The target was a transcription factor from the fungal family Aspergillaceae, or possibly one domain of it. Its binding site was a largely hydrophobic surface formed by several helices and neighbouring loops.

Target sequence: MLLGLAQSADSDTKDYGKQHLFAARALISSMLQDTSKSMNTDHAVWLCLGMYLYWDMCSSFLVDPCEPQGLNLLNISNAVHMMGDWHHPMYGTCSGLLFIIANVGRYCRQIVDSPQNRNLMQEAVLVAQLTTWKTIPANPGLYHLYEAFRKHGLIFLYRALAQAQSGRFMDPDMVEARESLIQQYAEETVRHLMQIPATSYYLNFQSLPLLTAGSELSELDQYLRDQVRDRFRAIYSLNRLPANLLALRLLEELWDARDSGNPSFWLPHALQKDWQLLLG

The starting design was a 68-residue minibinder: DDDDDDDEKIKKLFKRLKKLAKKLSPKNKPLAFLFIFLIIIFIKRFGPSGIDIFEKIIDEFKKFVKKN

A model of the two together, with the target as the first chain:
Amino acid sequence: MLLGLAQSADSDTKDYGKQHLFAARALISSMLQDTSKSMNTDHAVWLCLGMYLYWDMCSSFLVDPCEPQGLNLLNISNAVHMMGDWHHPMYGTCSGLLFIIANVGRYCRQIVDSPQNRNLMQEAVLVAQLTTWKTIPANPGLYHLYEAFRKHGLIFLYRALAQAQSGRFMDPDMVEARESLIQQYAEETVRHLMQIPATSYYLNFQSLPLLTAGSELSELDQYLRDQVRDRFRAIYSLNRLPANLLALRLLEELWDARDSGNPSFWLPHALQKDWQLLLG
Amino acid sequence: DDDDDDDEKIKKLFKRLKKLAKKLSPKNKPLAFLFIFLIIIFIKRFGPSGIDIFEKIIDEFKKFVKKN
Repeated sequence: MLLGLAQSADSDTKDYGKQHLFAARALISSMLQDTSKSMNTDHAVWLCLGMYLYWDMCSSFLVDPCEPQGLNLLNISNAVHMMGDWHHPMYGTCSGLLFIIANVGRYCRQIVDSPQNRNLMQEAVLVAQLTTWKTIPANPGLYHLYEAFRKHGLIFLYRALAQAQSGRFMDPDMVEARESLIQQYAEETVRHLMQIPATSYYLNFQSLPLLTAGSELSELDQYLRDQVRDRFRAIYSLNRLPANLLALRLLEELWDARDSGNPSFWLPHALQKDWQLLLG
Repeated sequence: DDDDDDDEKIKKLFKRLKKLAKKLSPKNKPLAFLFIFLIIIFIKRFGPSGIDIFEKIIDEFKKFVKKN
């Protein structure tokens, strides 16, 4: 109780809650090591794992890849497979997607920090996992949320890849095609998120996909940019987490740069400013 | 006024968690500790907007405690 409340009240955007995350990782690892129980169909295990998976997605790109990660990804992958389409009370049937996006986040952070460490096979696997992931959402709000999550993962990955290739010769037609696809996914993501009412509980899940997609909106999309501004203010009004206001400030900086001809990926920009944005 | 009502609902949630923690057997303590740790984080981050969902999550976990 006190740890969570103290951290919320004095939230420091320079500290994403690393100690708590690594404590959670140690507990998850211990839980999954018990092969007699943790690999079974125990819903209490799936309840805990599912809550962790959302946190993992939101924090995966914040963890320094040079540090010991404290995760057994094979054990988590096996447990997620056993969960299948189990309906988690917090967000429904997307536990597998959250794990895929967390892996995208870890990979993107790795190549942002060290572009020479690109792995083309891993990139192809991540794209395939995002593009083929499907489920039957329980309601339209969840459908829109899951589409926003998937497209966030794709935009985040493609933008990280573009950043890693900066300064190298690229076929101009291939560059234009990628930028057009990113723009298309960004507009689709924002429109999906706007289908969720501003008073909905599901606003708690929107910050990360909203930042990723919002950062790609051009000056031709001023109406959508205004909707993104209003949505971040609504999310902040709902949860009072300062990271949502800092994300909006980051967006304004990125939009000014894009409008001046200098588009950039939001993650390295935030890291350069020492902004550890735990969104969601 | 509305803020006071939300604060009372949050206090009620924490009272439920404390009561749940006291009922734990040694067999269930590691998983229950993880559950309480995680749900406190999300109660803090979602605030009052998550109350109905946190009640469902606590109810689902209590089924596990009953089964032992």

All structures and binding effects described here were predicted by a model, and none was measured experimentally.

The binder met the target with its second and third helices. Binder L31, L34, F35, L38 and F42 covered a nonpolar stretch that included target C48, M51 and W55, while binder R45, F46 and S49 reached toward target N204 and the chain end at G280. Each variant was made from, and compared with, the best design so far, called the template.

The first variant, F14R/L38M/F61H, was predicted to bind worse than the starting design. In binder helix 2, M38 kept the leucine's partners, target C48, M51, Y52 and W55. In helix 3, H61 retained target A44, added N40 and L47, and hydrogen-bonded to H43. Binder position 14, in helix 1, had no steady target contact in either form. Although binder F46 lost target Y201, the contacts did not single out a cause.

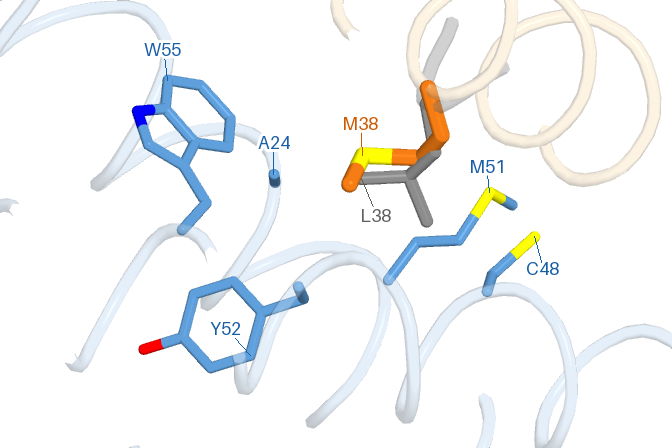
Binder edit L38M, with the old side chain in gray, the new one in orange, and target A24, C48, M51, Y52 and W55 in blue. Dashes in these pictures mark polar contacts in a single prediction; some don't hold up in repeat predictions, and the text doesn't count them.

With L34Q/F42M/R45K, all in helix 2, computed binding went down. The polar binder Q34 hydrogen-bonded to the backbone of target L27 but gave up I28 and C48, and binder M42 lost target Y54. Binder R45 had hydrogen-bonded to the backbone of target L278 and G280, whereas lysine only lay against W55 and G280. Arginine's broad guanidinium group can bridge acceptors more readily than lysine's single amine, though any of the edits could have contributed.

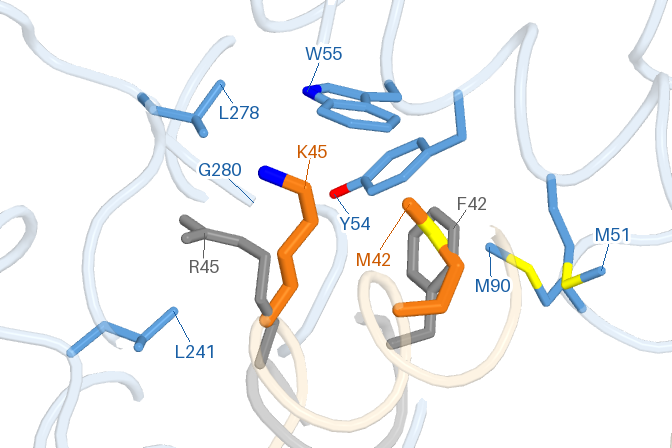
Binder edits R45K and F42M among target M51, Y54, W55, M90, L241, L278 and G280.

I40N/I41H/I53V left computed binding about the same. Binder H41 rested on target W55 as the isoleucine had, and the smaller V53 in helix 3 still reached target Y201. Binder position 40 made no steady contact before or after. The edited positions thus kept their partners, and the starting design remained the template.

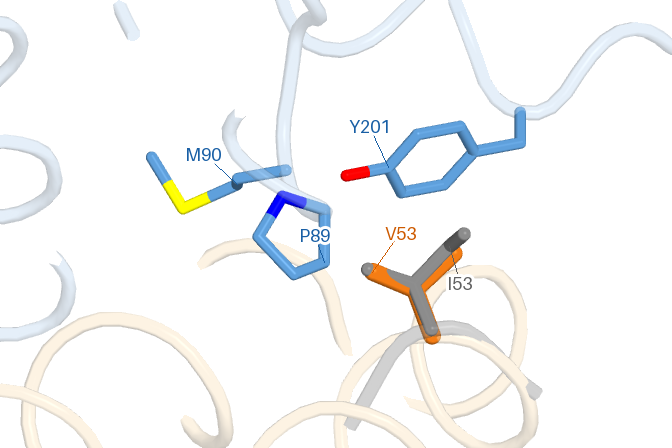
Binder edit I53V beside target P89, M90 and Y201.

F42R/F46R/E60W was predicted to be severely damaging. Binder F42 had nestled among target M51, Y54, W55 and M90, but arginine there only grazed M90. Binder R46 kept target N204 and F205 and lost Y201, while binder position 60 exchanged target L47 for P89. The unedited binder R45 also lost its hydrogen bond to target G280. Placing two charges on a surface previously covered by aromatic rings was a likely cause, since burying a charge means stripping away its water.

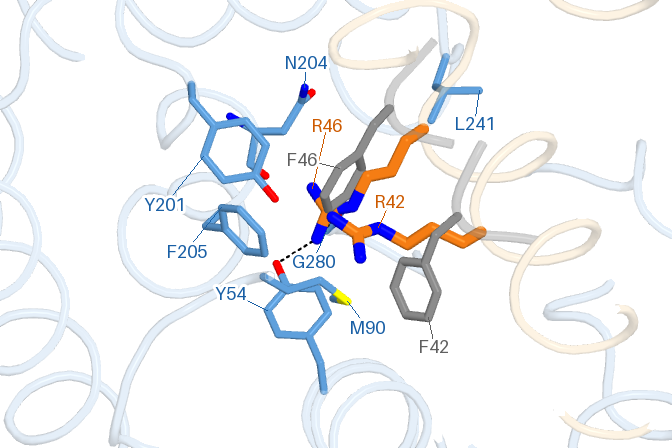
Binder edits F46R and F42R with target Y54, M90, Y201, N204 and F205.

The variant L31M/I39E/S49L was predicted to be tolerated, with no gain. Methionine at binder position 31 stayed against the target's own M31, A44 and V45 but left C48. Binder E39 leaned on target M51, which the isoleucine had only brushed. Binder L49 gave up the serine's hydrogen bond to target N204, kept L238 and added T199 and L203, so new packing may have offset the lost bond.

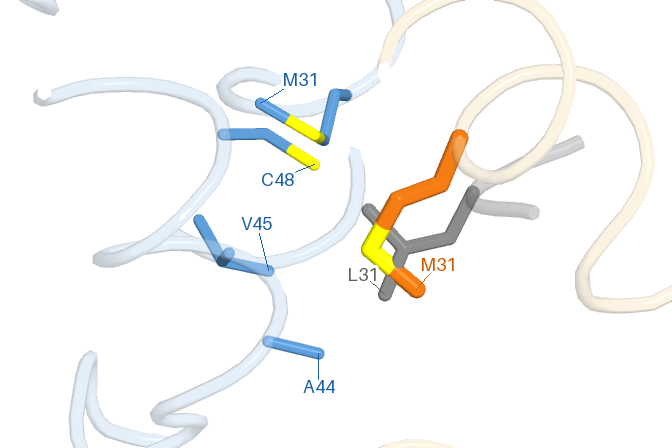
Binder edit L31M facing target M31, A44, V45 and C48.

Computed binding fell with L31M/F46S/G50F. Binder position 31 again lost target C48. Serine at binder position 46 shed the ring's contacts with target Y201, N204 and F205, leaving a hydrogen bond from its backbone to N204. The new binder F50 took over those same partners, yet binder F35 lost target M51 and binder L38 lost target Y52. A ring supplied from another position may have seated the helices less well.

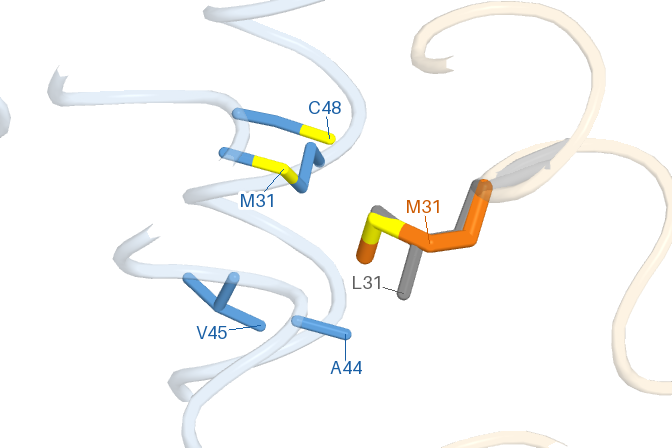
Binder edit L31M in this variant, with target M31, A44, V45 and C48.

F37W/L38F/R45M was predicted to bind far worse. Binder W37 and F38 both lost target W55, the former gaining L27 and the latter A24 and I28. Binder M45, whose side chain cannot donate hydrogen bonds, left target L241, L278 and G280 for Y54 and W55. As with lysine earlier, replacing the arginine removed the link to the target's chain end, but its share could not be separated from that of the two bulkier side chains.

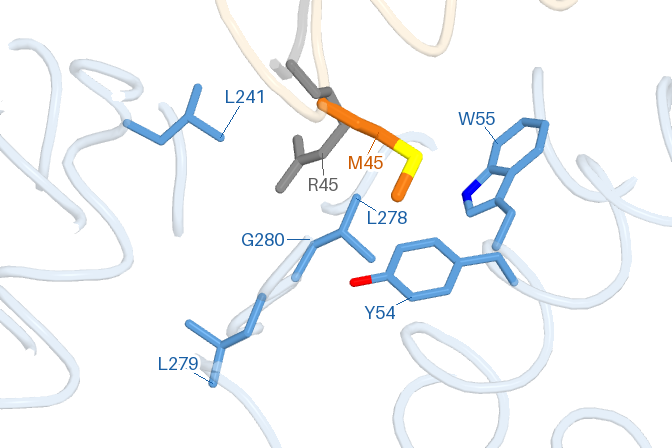
Binder edit R45M with target Y54, W55, L241, L278, L279 and G280.

For L38N/F46Y/S49T, computed binding dropped sharply. Binder L38 had sat among target C48, M51, Y52 and W55, and asparagine kept only M51. Binder Y46 lost target Y201 but hydrogen-bonded to Y54 and the backbone of G280, while binder T49 preserved the serine's contacts. A short polar amide in a hydrophobic hollow was the most plausible liability, and the added hydrogen bonds did not rescue the combination.

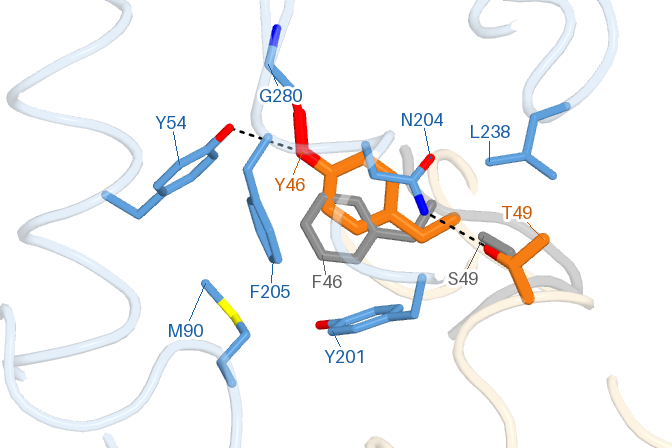
Binder edits F46Y and S49T near target Y54, Y201, N204, F205, L238 and G280.

F14Y/F37L/F64M made little difference to predicted binding. Binder L37 held on to target H20 and A24 but not A23 or W55. Near the end of helix 3, binder M64 kept target A44 and traded D42 for H43 and L47. Binder position 14 stayed out of the interface. A new salt bridge between binder K44 and target D10 may have made up for some lost packing.

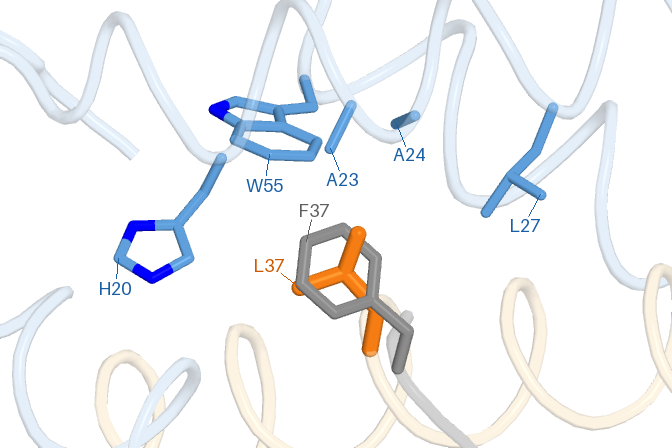
Binder edit F37L against target H20, A23, A24, L27 and W55.

F37I/K44G/E60Q was predicted to be neutral, so the template was still the starting design. Binder I37 lost the ring's contacts and only skimmed target L27. Binder Q60 made glancing contact with target L47 and P89, and binder position 44 was marginal as either lysine or glycine. Despite its broad footprint, binder F37 appeared dispensable in this setting.

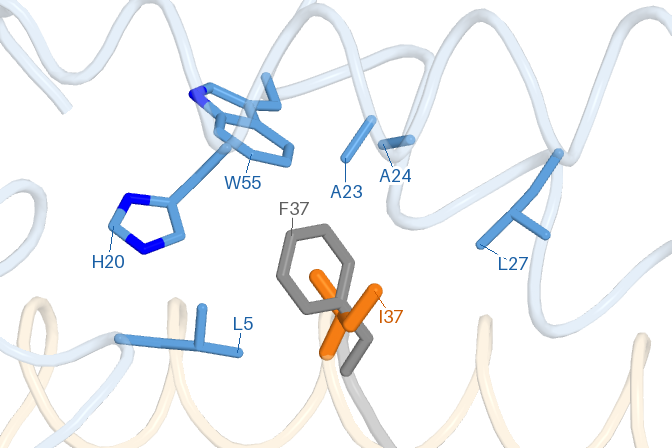
Binder edit F37I with target L5, H20, A23, A24, L27 and W55.

With I40T/I41H/I53V, computed binding went up, and this variant became the template. Binder H41 and V53 kept target W55 and Y201, respectively. Elsewhere, binder F37 gained target L27, binder I39 settled against target M51, and binder I57 reached target M90. The sequence differed from the earlier I40N/I41H/I53V only in having threonine rather than asparagine at position 40. Neither residue steadily touched the target, so direct contacts did not explain the difference; an effect on the binder's own helix was one possibility.

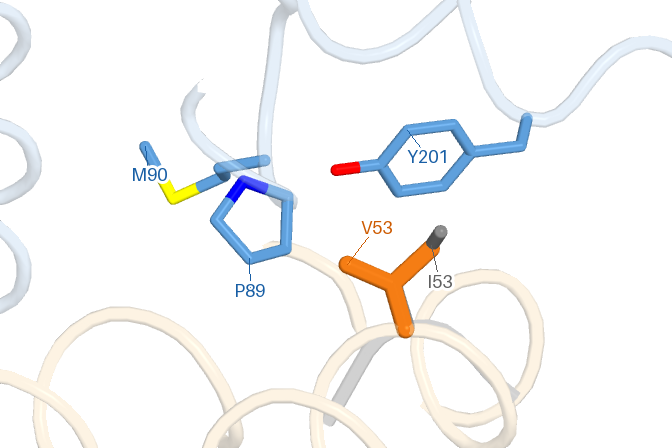
Binder edit I53V in this variant, with target P89, M90 and Y201.

K56E/I57M/F61M, all in helix 3, was predicted to be advantageous, and these edits were carried forward too. In the template, binder I57 had touched target P89 and M90, and methionine extended this to L47, M51 and H88. Its longer, unbranched side chain seemed well suited to spanning the target helix and the adjacent loop. Binder E56 made fuller contact with target P89, while binder M61 kept target A44 and lost L47. No edit in the set could be given sole credit.

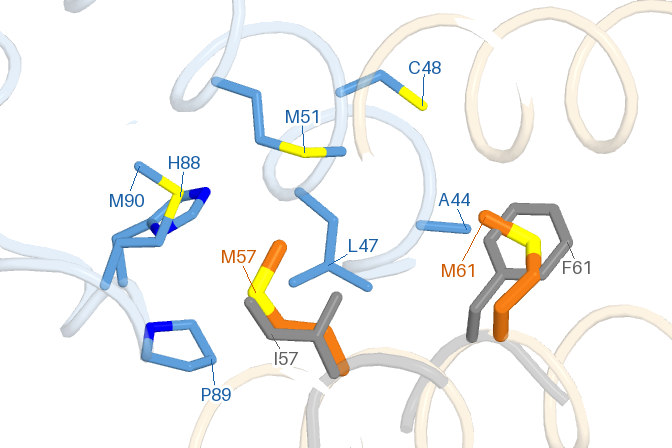
Binder edits I57M and F61M along target A44, L47, C48, M51, H88, P89 and M90.

F14I/A21L/M57I was predicted to bind worse than this new template. Back as isoleucine, binder position 57 kept target L47 and P89 but lost M51, H88 and M90. Binder L31 also came away from target A44, V45 and C48. The two helix 1 positions had no steady target contact, though editing them could have altered the packing of the binder's own helices.

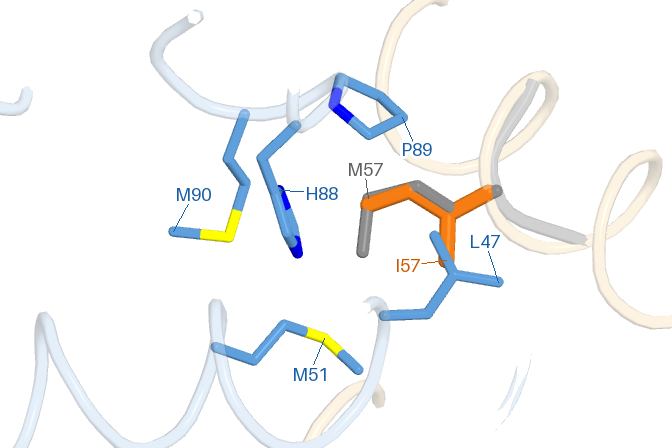
Binder edit M57I next to target L47, M51, H88, P89 and M90.

F37L/F42Y/F64M lowered computed binding. Binder L37 retained only target A23 and A24, and binder M64 swapped target D42 for H43. Binder Y42 hydrogen-bonded to the backbone of target M51 and W55 but no longer packed against W55. Because F37L and F64M had been tolerated together on the starting design, suspicion fell on the hydroxyl added in a hydrophobic spot, although the different template left this uncertain.

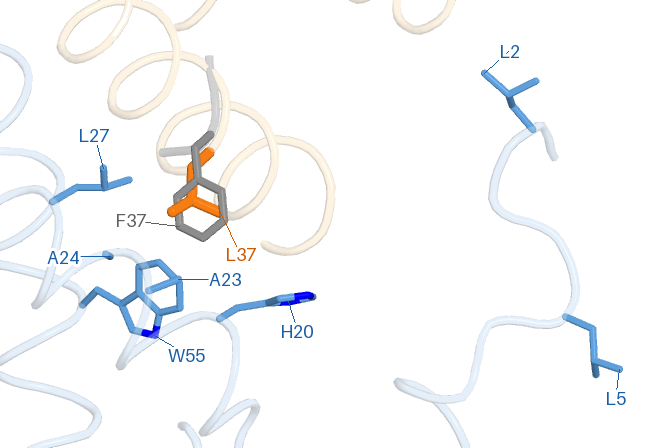
Binder edit F37L with target L2, L5, H20, A23, A24, L27 and W55.

Computed binding held about level with I36S/F37I/M57I, and the template was kept. Binder position 36 lay outside the interface, and binder I37 retained target H20 and W55. Binder I57 lost target H88 and M90 but this time kept M51. Reversing the methionine therefore did not always carry a predicted cost, which cautioned against blaming it alone for the result of F14I/A21L/M57I.

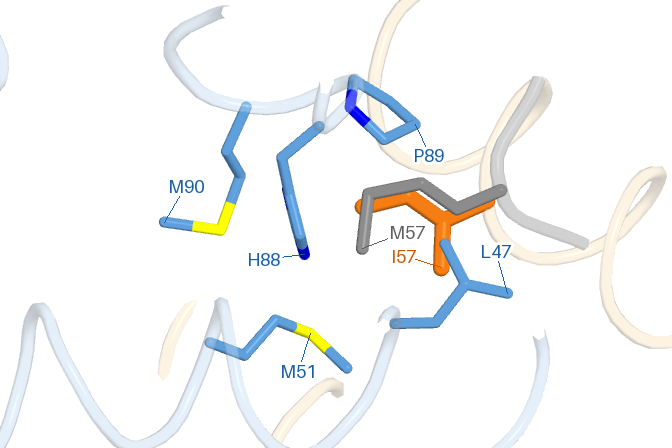
Binder edit M57I in this variant, with target L47, M51, H88, P89 and M90.

K62E/F64W/K67N was predicted to bind about as well as the template and was not adopted. Binder W64 stayed on target A44 and hydrogen-bonded to D42, as an indole can and a phenyl ring cannot. Binder N67 lost the lysine's faint contact with target D42, and binder position 62 had no steady partner either way. A hydrogen bond at the rim competes with water, which may be why this one brought no evident gain.

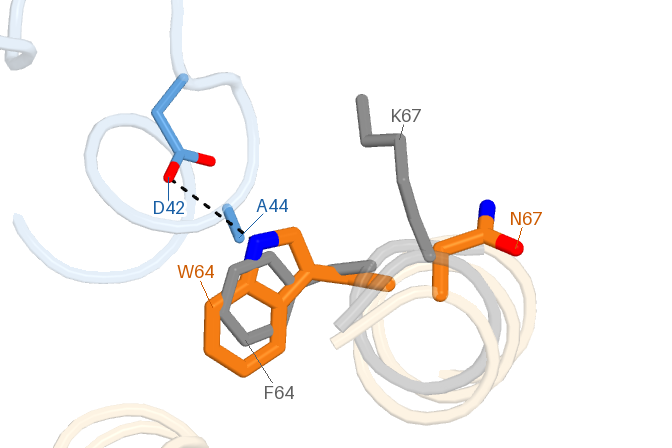
Binder edits F64W and K67N near target D42 and A44.

The best design overall combined I40T/I41H/I53V with K56E/I57M/F61M. It was predicted to bind better than the starting design, and its interface was modelled with confidence.

Final sequence: DDDDDDDEKIKKLFKRLKKLAKKLSPKNKPLAFLFIFLITHFIKRFGPSGIDVFEEMIDEMKKFVKKN

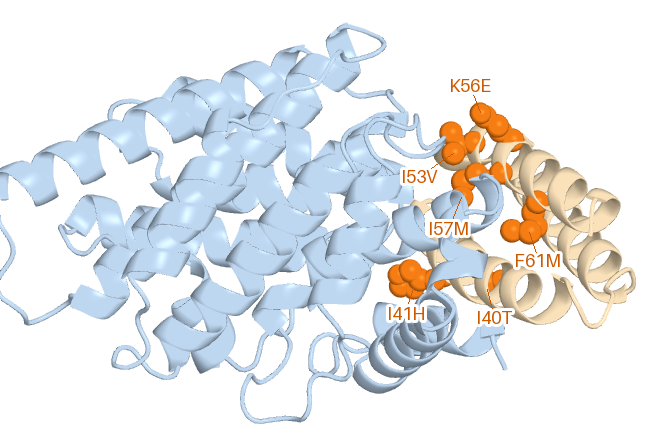
The whole final complex, with the target in pale blue, the binder in pale orange, and side chains that differ from the start as orange spheres.

Taken together, the predictions favored a hydrophobic face on binder helix 2, with L31, L34 and F35 around target C48, leucine at 38 and phenylalanine at 42 against target M51 and W55, and phenylalanine at 46 against target Y201 and F205. They also favored arginine at binder position 45, bonded to the backbone of target L278 and G280. Every variant that altered binder position 34, 38, 42, 45 or 46 was predicted to bind worse, though always alongside other edits. In helix 3, the favored design placed V53, E56 and a flexible M57 against the target loop around P89, and it carried T40 and H41 in helix 2.

Binder positions 31, 37, 49 and 64 accepted other hydrophobic side chains in at least some combinations. The predictions argued against polar or charged residues in the hydrophobic centre, against removing the arginine's backbone bonds, and against trading central packing for extra hydrogen bonds.